# Antibody variants against a bacterial TUDOR domain protein

The target was a bacterial hypervirulence associated TUDOR domain-containing protein, possibly a single domain of it. The site consisted mostly of strands and loops, mixing aromatic, polar and charged side chains.

Target sequence: MTQQFKPGDRVEWHSSGGTSQGEVEEVITKPTEFKNHHFEASEQEPEYRVKSTKTGKEAIHKPEALKKNNRKD

Starting antibody Fv: VH: EVQLVQSGAEVKKPGASVKVSCKASGYSITKALFHWVRQAPGQGLEWIGGISPYSGYKKYRQKFQGRVTMTADTSTSTVYMELSSLRSEDTAVYYCARYTHLTSLSGYLRSEWVWGQGTLVTVSS VL: DVQVTQSPSSLSASVGDRVTITCRSSQSIDDDDDYITLSWYLHKPGKAPQLLIYEVSNRASGVPDRFSGSGSGTDFTLTISSLQPEDFATYYCMQDDGLTGTFGQGTKVEIK

Backbone model:
């Protein structure tokens, strides 16, 4: 684990269509089913539900798959 | 290195069942997804179903619903596929495959299957 | 169930030829699809399938530069820029979401 995110953070990630951009919607800290996928999230290994700015589509990603976008604190 | 070792070839009569095993050496199966795929003589690859050993979550292709059962034994790192009411059309090489995520930026978005050696199941009267 | 159709079913080619195989899926892979992807496999009798291309266009480890993948939406292409003797095999596209998968019917590439 190298990064943590919170709801509202702007992020980038890879999808089948290339680089996606959007916002973190939720921190996932328990095993979760989403879009027919099982995610082994925990308090120690959180995952993040993100929403694309372009399409509104949502996904759950590990912190390693997310890059913080040009946003000031 | 992860290796998938399947049980040996089987000869069955129509109406019988077969249970094929797939052992994952060297690692726990609790964080992997497993698939079963077959190829009948002269035919293409056909996905049968998948299982998540940790959650017990399973999906089968509709064609096999009612005849196939997939199970996992995490203590032995082994997954199983049982196919019942066998017909001659079920003669095929049966493969197990493990879904492997890449780490870092791409590991979640990519499906990379590691395959077992295959198990020939022959159904003949 | 997702349906995947390959074209052609077979082709004859010589070493050095450029070969193009197409794949059409009943389920679109659009911008921001995080779980649905398309892969290309090579399969020879008596051997397990070998991954060539993952996530539409990325070569798997150890796969030569002559293999490339492209496409979007419902239409995808595998190209072999200069066919080699070891490339005579059956090629499959596969659309999957991690837990489920669907193979195309295969394209057999035969020596001319």
């Amino acid at each position: 684990m190298t990064q943590q995110f919170k709801p509202g953070d702007r992020v980038e990630w890879h999808s089948s269509g290339g680089t996606s951009q959007g916002e973190v919607e939720e921190v996932i800290t328990k095993p979760t089913e989403f879009k027919n996928h099982h995610f082994e999230a925990s308090e120690q290994e959180p995952e993040y539900r993100v929403k694309s700015t372009k399409t509104g589509k949502e996904a759950i990603h590990k912190p390693e798959a997310l890059k913080k976008n040009n946003r000031k604190d | 290195e992860v290796q998938l070792v399947q049980s040996g070839a089987e000869v069955k009569k129509p109406g019988a069942s077969v249970k094929v095993s797939c052992k994952a050496s060297g690692y726990s199966i609790t964080k992997a997804l497993f698939h079963w795929v077959r190829q009948a003589p002269g035919q293409g690859l056909e996905w049968i179903g998948g299982i998540s050993p940790y959650s017990g979550y399973k999906k089968y292709r509709q064609k096999f619903q009612g005849r196939v059962t997939m199970t996992a034994d995490t203590s032995t790192s082994t997954v199983y596929m049982e196919l019942s009411s066998l017909r001659s059309e079920d003669t095929a090489v049966y493969y197990c495959a493990r879904y492997t995520h890449l780490t870092s930026l791409s590991g979640y978005l990519r499906s990379e299957w590691v395959w077992g050696q295959g198990t020939l199941v022959t159904v003949s009267s | 169930d997702v349906q995947v159709t390959q074209s052609p079913s077979s082709l004859s080619a010589s070493v050095g030829d450029r070969v193009t195989i197409t794949c059409r899926s009943s389920q679109s892979i659009d911008d921001d699809d995080d779980y649905i992807t398309l892969s290309w496999y090579l399969h020879k009798p008596g051997k397990a399938p070998q991954l060539l291309i993952y996530e539409v266009s990325n070569r798997a480890s150890g796969v030569p530069d002559r293999f490339s993948g492209s496409g979007s939406g419902t239409d995808f292409t595998l190209t072999i820029s200069s066919l080699q003797p070891e490339d005579f095999a059956t090629y499959y596209c596969m659309q999957d979401d991690g837990l489920t998968g669907t193979f195309g019917q295969g394209t057999k590439v035969e020596i001319k």

All structures were computed, and every effect on binding was judged from a model's assessment of the interface rather than measured. Numbering is sequential along each chain; antibody residues carry VH or VL, and unprefixed residues are the target's.

## The E33 edge and its surroundings

The first design combined VH S55R with VL D32Y/Y35S. VH S55 had grazed E33, VL D32 had hydrogen-bonded to S20, S52 and T55, and VL Y35 had rested against F34, H37 and F39. The swaps were predicted to impair binding. No reliable pose emerged, so the contacts offered no explanation.

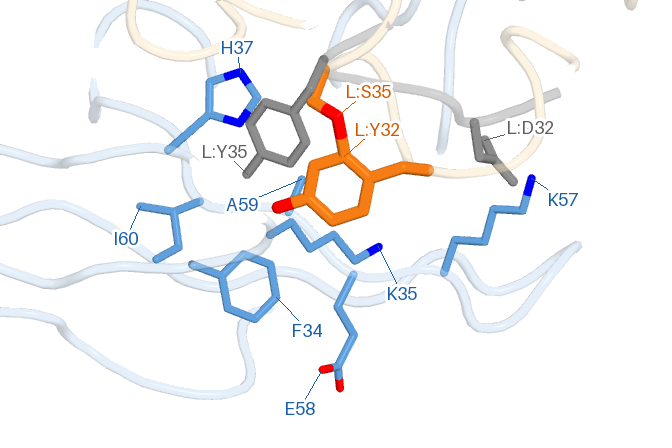
VL D32Y/Y35S near F34, H37 and K57, with old side chains gray, new ones orange and target residues blue. Throughout, dashed lines are the polar contacts of just the one model drawn; the text counts only contacts that most of the models share.

VH Y57F removed the hydroxyl from a CDR-H2 tyrosine that skimmed N36. Predicted binding stayed about level with the start. The phenylalanine found no stable partner, suggesting that the hydroxyl had contributed little.

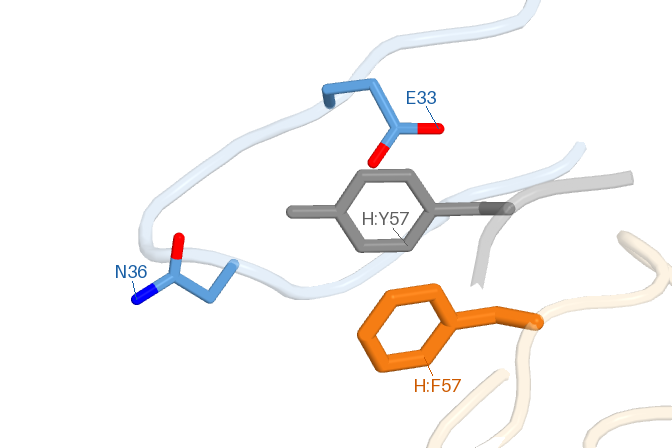
VH Y57F beside E33 and N36.

VH Y57N replaced the same tyrosine with a small amide. The modelled interface improved, making this the current lead. The asparagine hydrogen-bonded to E33, as VH S52 and VH S55 now did too. A compact donor probably let the loop gather around the carboxylate.

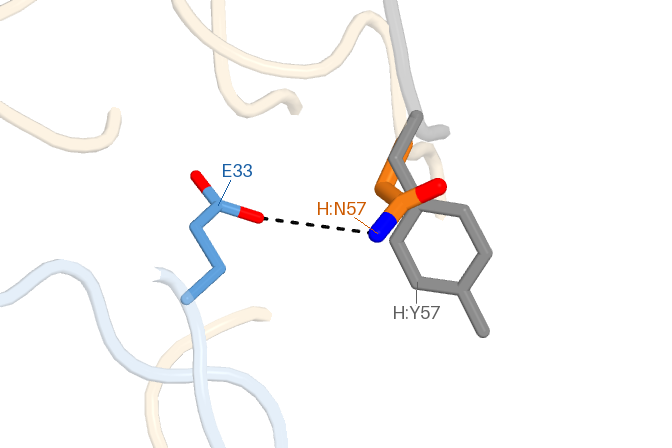
VH Y57N beside E33.

VH S106G removed a CDR-H3 side chain that brushed H14. The modelled interaction was essentially unchanged. The glycine backbone hydrogen-bonded to H14, apparently for no net benefit.

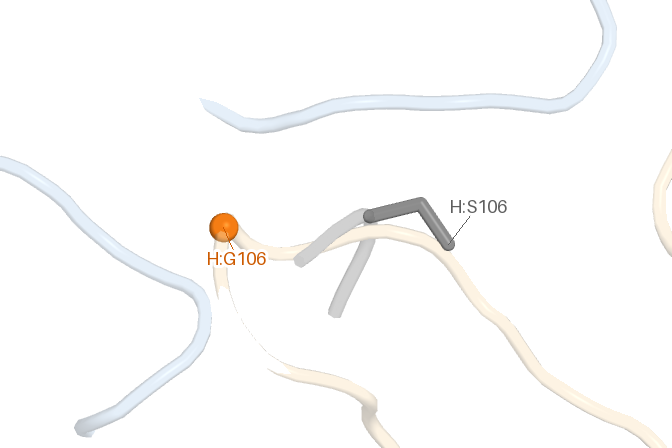
Close-up of VH S106G.

In VH T30F/S52R/Y108E, the threonine had lightly touched H38, the serine had bonded to E33, and the tyrosine had lacked a regular partner. The modelled interaction got weaker. VH R52 formed a salt bridge with E33 while the other new residues stayed unengaged, but VH Y54 lost its bond to the P31 backbone. Added bulk may have disturbed CDR-H2.

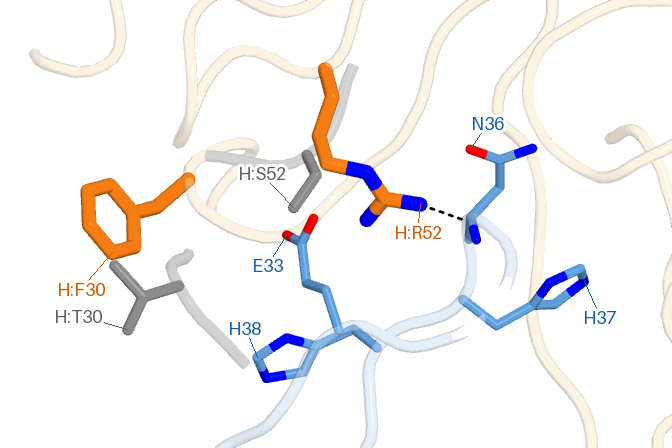
VH T30F/S52R near E33, N36, H37 and H38.

## The W13 face and the K62 flank

VH T103Y/L105Q came with VL D33Y. VH T103 had grazed K62, VH L105 had made no lasting contact, and VL D33 had skimmed S15, S16 and K57. The design was predicted to improve binding and became the current lead. VL Y33 lay against W13, K57 and A59, hydrogen-bonding to W13 and S20. VH Y103 reached F39, K62 and E47, while VH Q105 brushed A65. Better surface coverage by the tyrosines plausibly helped, though no swap was isolated.

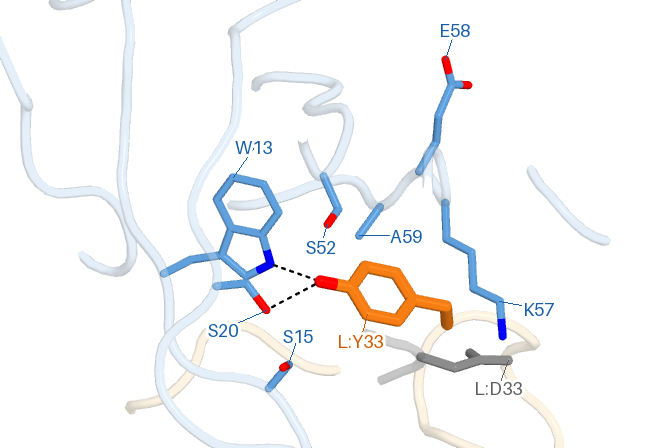
VL D33Y among W13, S20, K57 and A59.

VH S106N altered a serine that now leaned on H14. Predicted binding held steady. Asparagine kept that contact, so the position seemed tolerant of small residues.

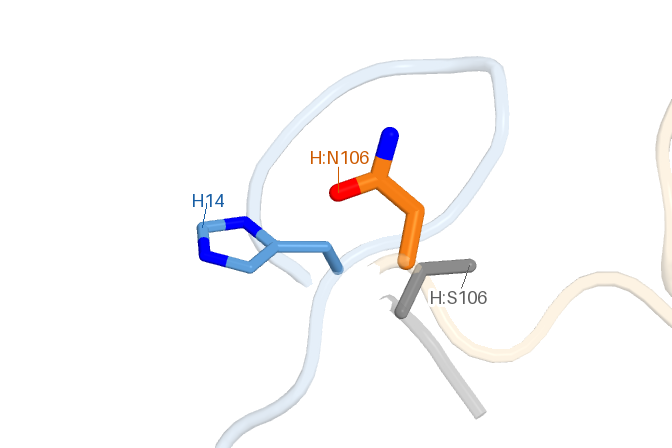
VH S106N beside H14.

VH Y99M/Y108R replaced tyrosines, the former bonded to H37 and the latter resting on H14, S15 and H61. The modelled interface fared about the same. Both replacements made only glancing contacts, implying that neither ring was essential.

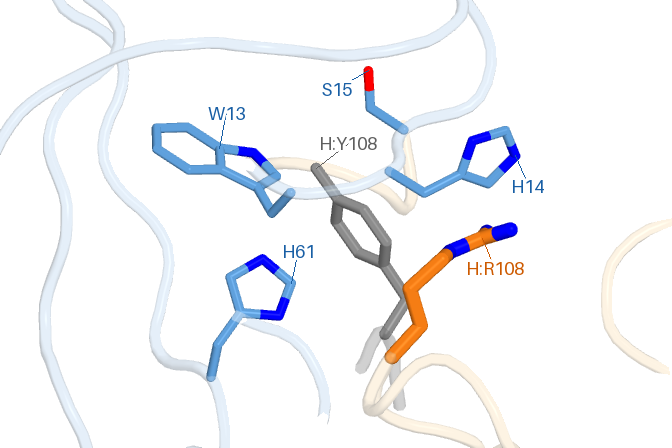
VH Y108R near W13, H14, S15 and H61.

VH N57T/Y103T with VL Y33D changed the asparagine at E33 and the rings on K62 and W13. The modelled interface deteriorated. In a shifted pose, VH T57 disengaged, VH T103 met A65 and VL D33 paired with K57. Losing the E33 bond along with aromatic packing was a likely cause.

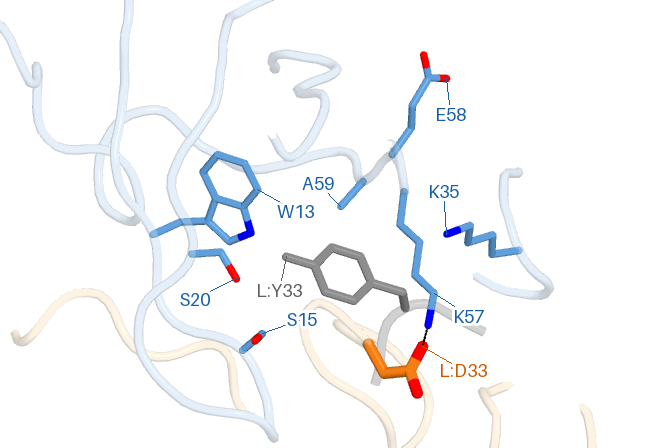
VL Y33D near W13, S20, K57 and A59.

## The S16 and N36 loops

VL D32I replaced an aspartate that sat against S15 and S16 and hydrogen-bonded to the latter's side chain and backbone. The swap was predicted to impair binding. Isoleucine retained only the S15 contact, presumably because a hydrocarbon side chain cannot accept hydrogen bonds.

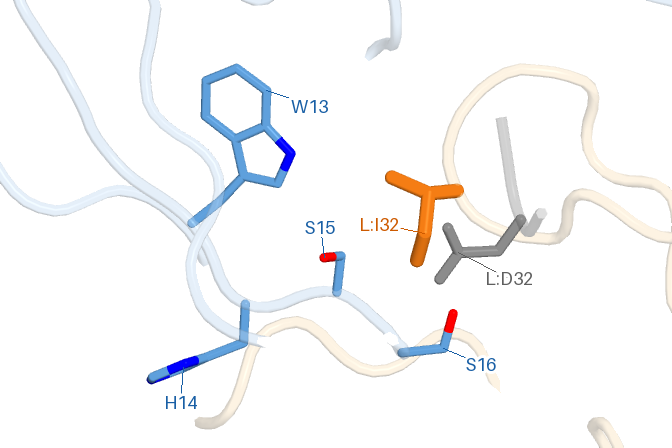
VL D32I near W13, H14, S15 and S16.

VH T30S/Q105V with VL D32K changed that aspartate again, plus a threonine whose backbone bonded to H38 and a glutamine grazing A65. The modelled interaction weakened. VL K32 touched only S15, VH S30 skimmed H38, and VH V105 had no stable partner. The missing S16 bonds probably mattered here too.

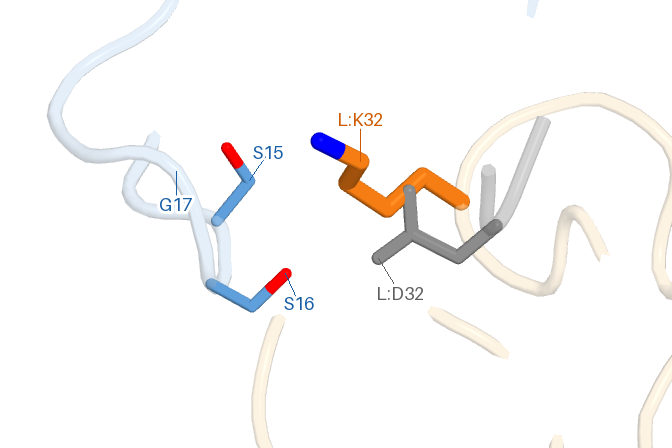
VL D32K beside S15, S16 and G17.

VH S55R with VL D97K put positive charges in place of a serine bonded to E33 and an aspartate bonded to N36 and, through its backbone, H37. The modelled interface deteriorated sharply. The complex could not be placed with confidence, leaving crowding at these polar contacts as only a guess.

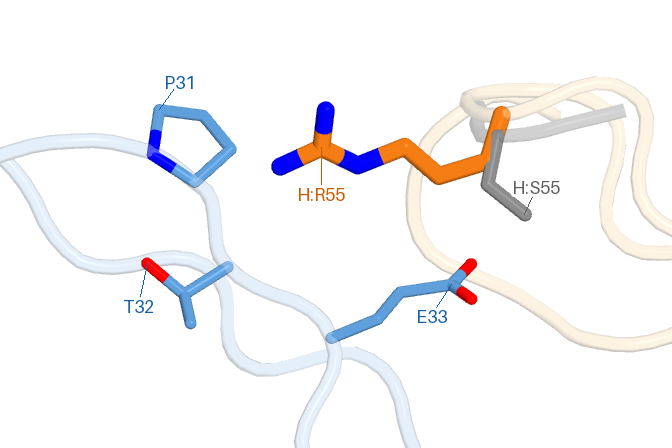
VH S55R near P31, T32 and E33.

VH L33N/L109K exchanged a leucine loosely touching E33, N36 and H37, and another lying on H37 and F39. The modelled interaction got stronger, and both swaps entered the current lead. VH N33 hydrogen-bonded to the N36 backbone, VH K109 made no persistent contact, and VH K31 settled against H38. A better polar fit along this stretch may have outweighed the lost packing.

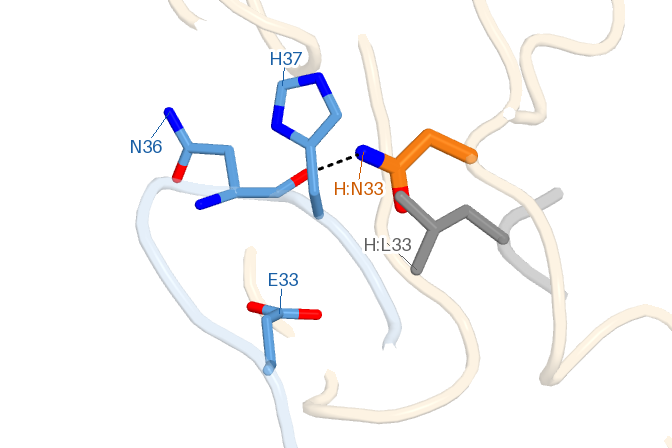
VH L33N near E33, N36 and H37.

## The helix and the light-chain contacts

VH Y103T/Q105P was joined by VL D34E. VH Y103 had contacted E47 and K62, VH Q105 had been unengaged, and VL D34 had bonded to S16. Predicted binding improved, and this design became the current lead. VH P105 rested on E64 and made a backbone hydrogen bond with A65, VL E34 formed a salt bridge with K35, and VH T103 merely grazed K62. Proline's rigidity, glutamate's longer reach or both may have helped.

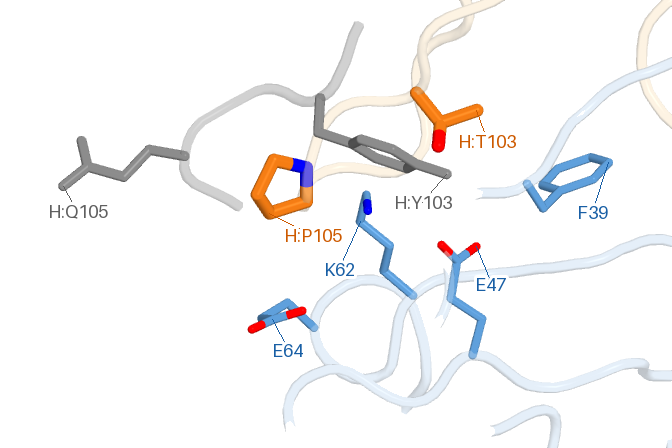
VH Y103T/Q105P near F39, E47, K62 and E64.

VL D32L/Y33M/D97L placed hydrophobic side chains where the old ones had hydrogen-bonded to S16, to W13 and S20, and to N36, respectively. The modelled interaction became far weaker. The pose moved, VL L32 disengaged, and the other replacements made only faint contact. Hydrophobicity alone apparently could not replace those directional bonds.

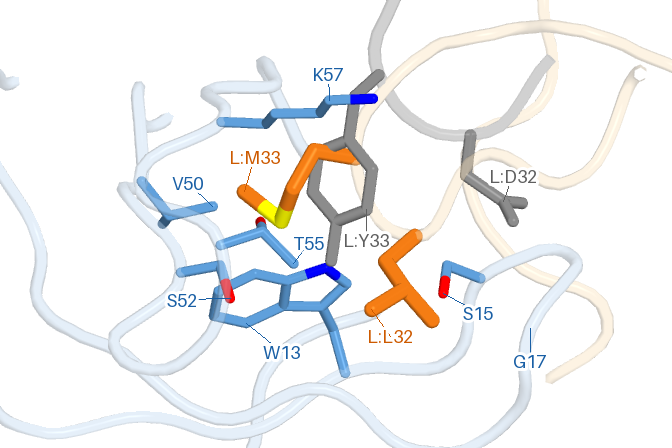
VL D32L/Y33M near W13, S15, S52 and K57.

VL E34Y replaced the glutamate paired with K35. This was predicted to impair binding. Tyrosine lay on S16 instead, and VL D32 lost its bond to the S16 backbone. The ring probably both cost the salt bridge and unsettled its neighbor.

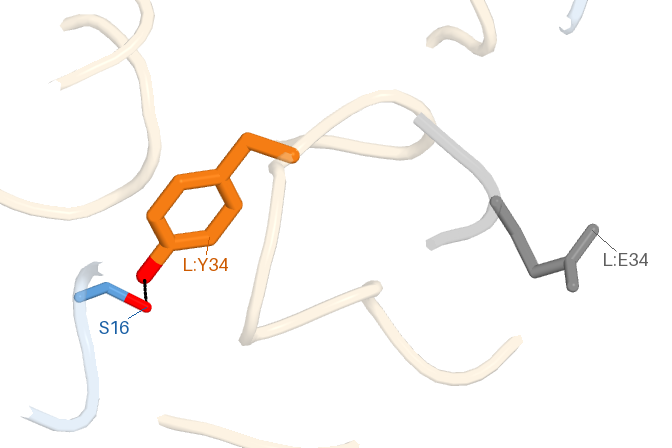
VL E34Y beside S16.

VH T103L with VL Y35A/D97E changed the threonine near K62, the tyrosine against F34, K35, H37 and F39, and the aspartate bonded to N36. The modelled interface deteriorated greatly. In an altered pose, VH L103 met E64 and A65, VL A35 held only K35 and H37, and VL E97 skimmed that loop. The lost ring and N36 bonds were likely causes, though their shares could not be separated.

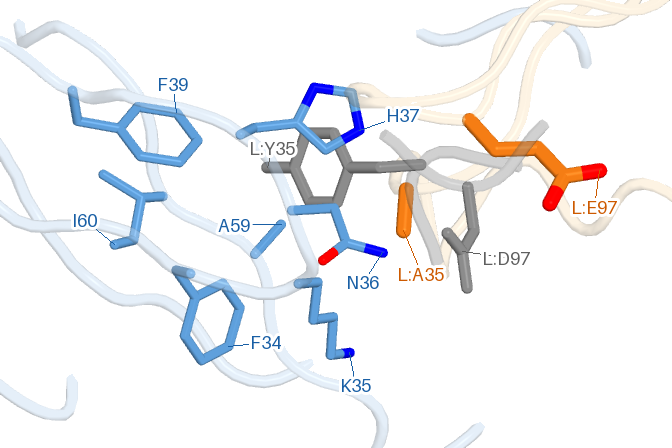
VL Y35A/D97E near F34, N36, H37, F39 and I60.

## The whole interface

The best design carried VH L33N/Y57N/L105P/L109K and VL D33Y/D34E. It was predicted to bind far better than the start, with a confidently modelled interface.

Final sequence: VH: EVQLVQSGAEVKKPGASVKVSCKASGYSITKANFHWVRQAPGQGLEWIGGISPYSGNKKYRQKFQGRVTMTADTSTSTVYMELSSLRSEDTAVYYCARYTHLTSPSGYKRSEWVWGQGTLVTVSS VL: DVQVTQSPSSLSASVGDRVTITCRSSQSIDDDYEYITLSWYLHKPGKAPQLLIYEVSNRASGVPDRFSGSGSGTDFTLTISSLQPEDFATYYCMQDDGLTGTFGQGTKVEIK

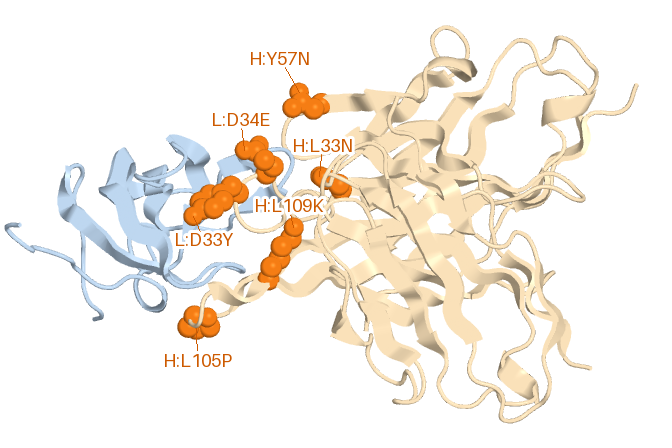
The final complex, with the target pale blue, the antibody pale orange and side chains differing from the start as orange spheres.

The predictions favored tyrosines that both packed and hydrogen-bonded: VL Y33 on the W13 face, and VL Y35 against F34, H37 and F39 with a bond to the I60 backbone. Around them they favored acidic side chains, with VL D32 at S16, VL E34 at K35 and VL D97 at N36. Of these positions, only VL 32 and VL 34 were tested by single swaps.

On VH, the predictions favored small donors around E33, namely VH S52, VH S55 and, most clearly, VH N57. VH N33 at the N36 backbone and VH P105 at the helix belonged to favorable combinations, while VH positions 99, 106 and 108 tolerated some change. The changes to avoid, judged largely from combined swaps, were arginine beside E33, hydrophobic or basic replacements for those VL acids, and loss of either VL tyrosine.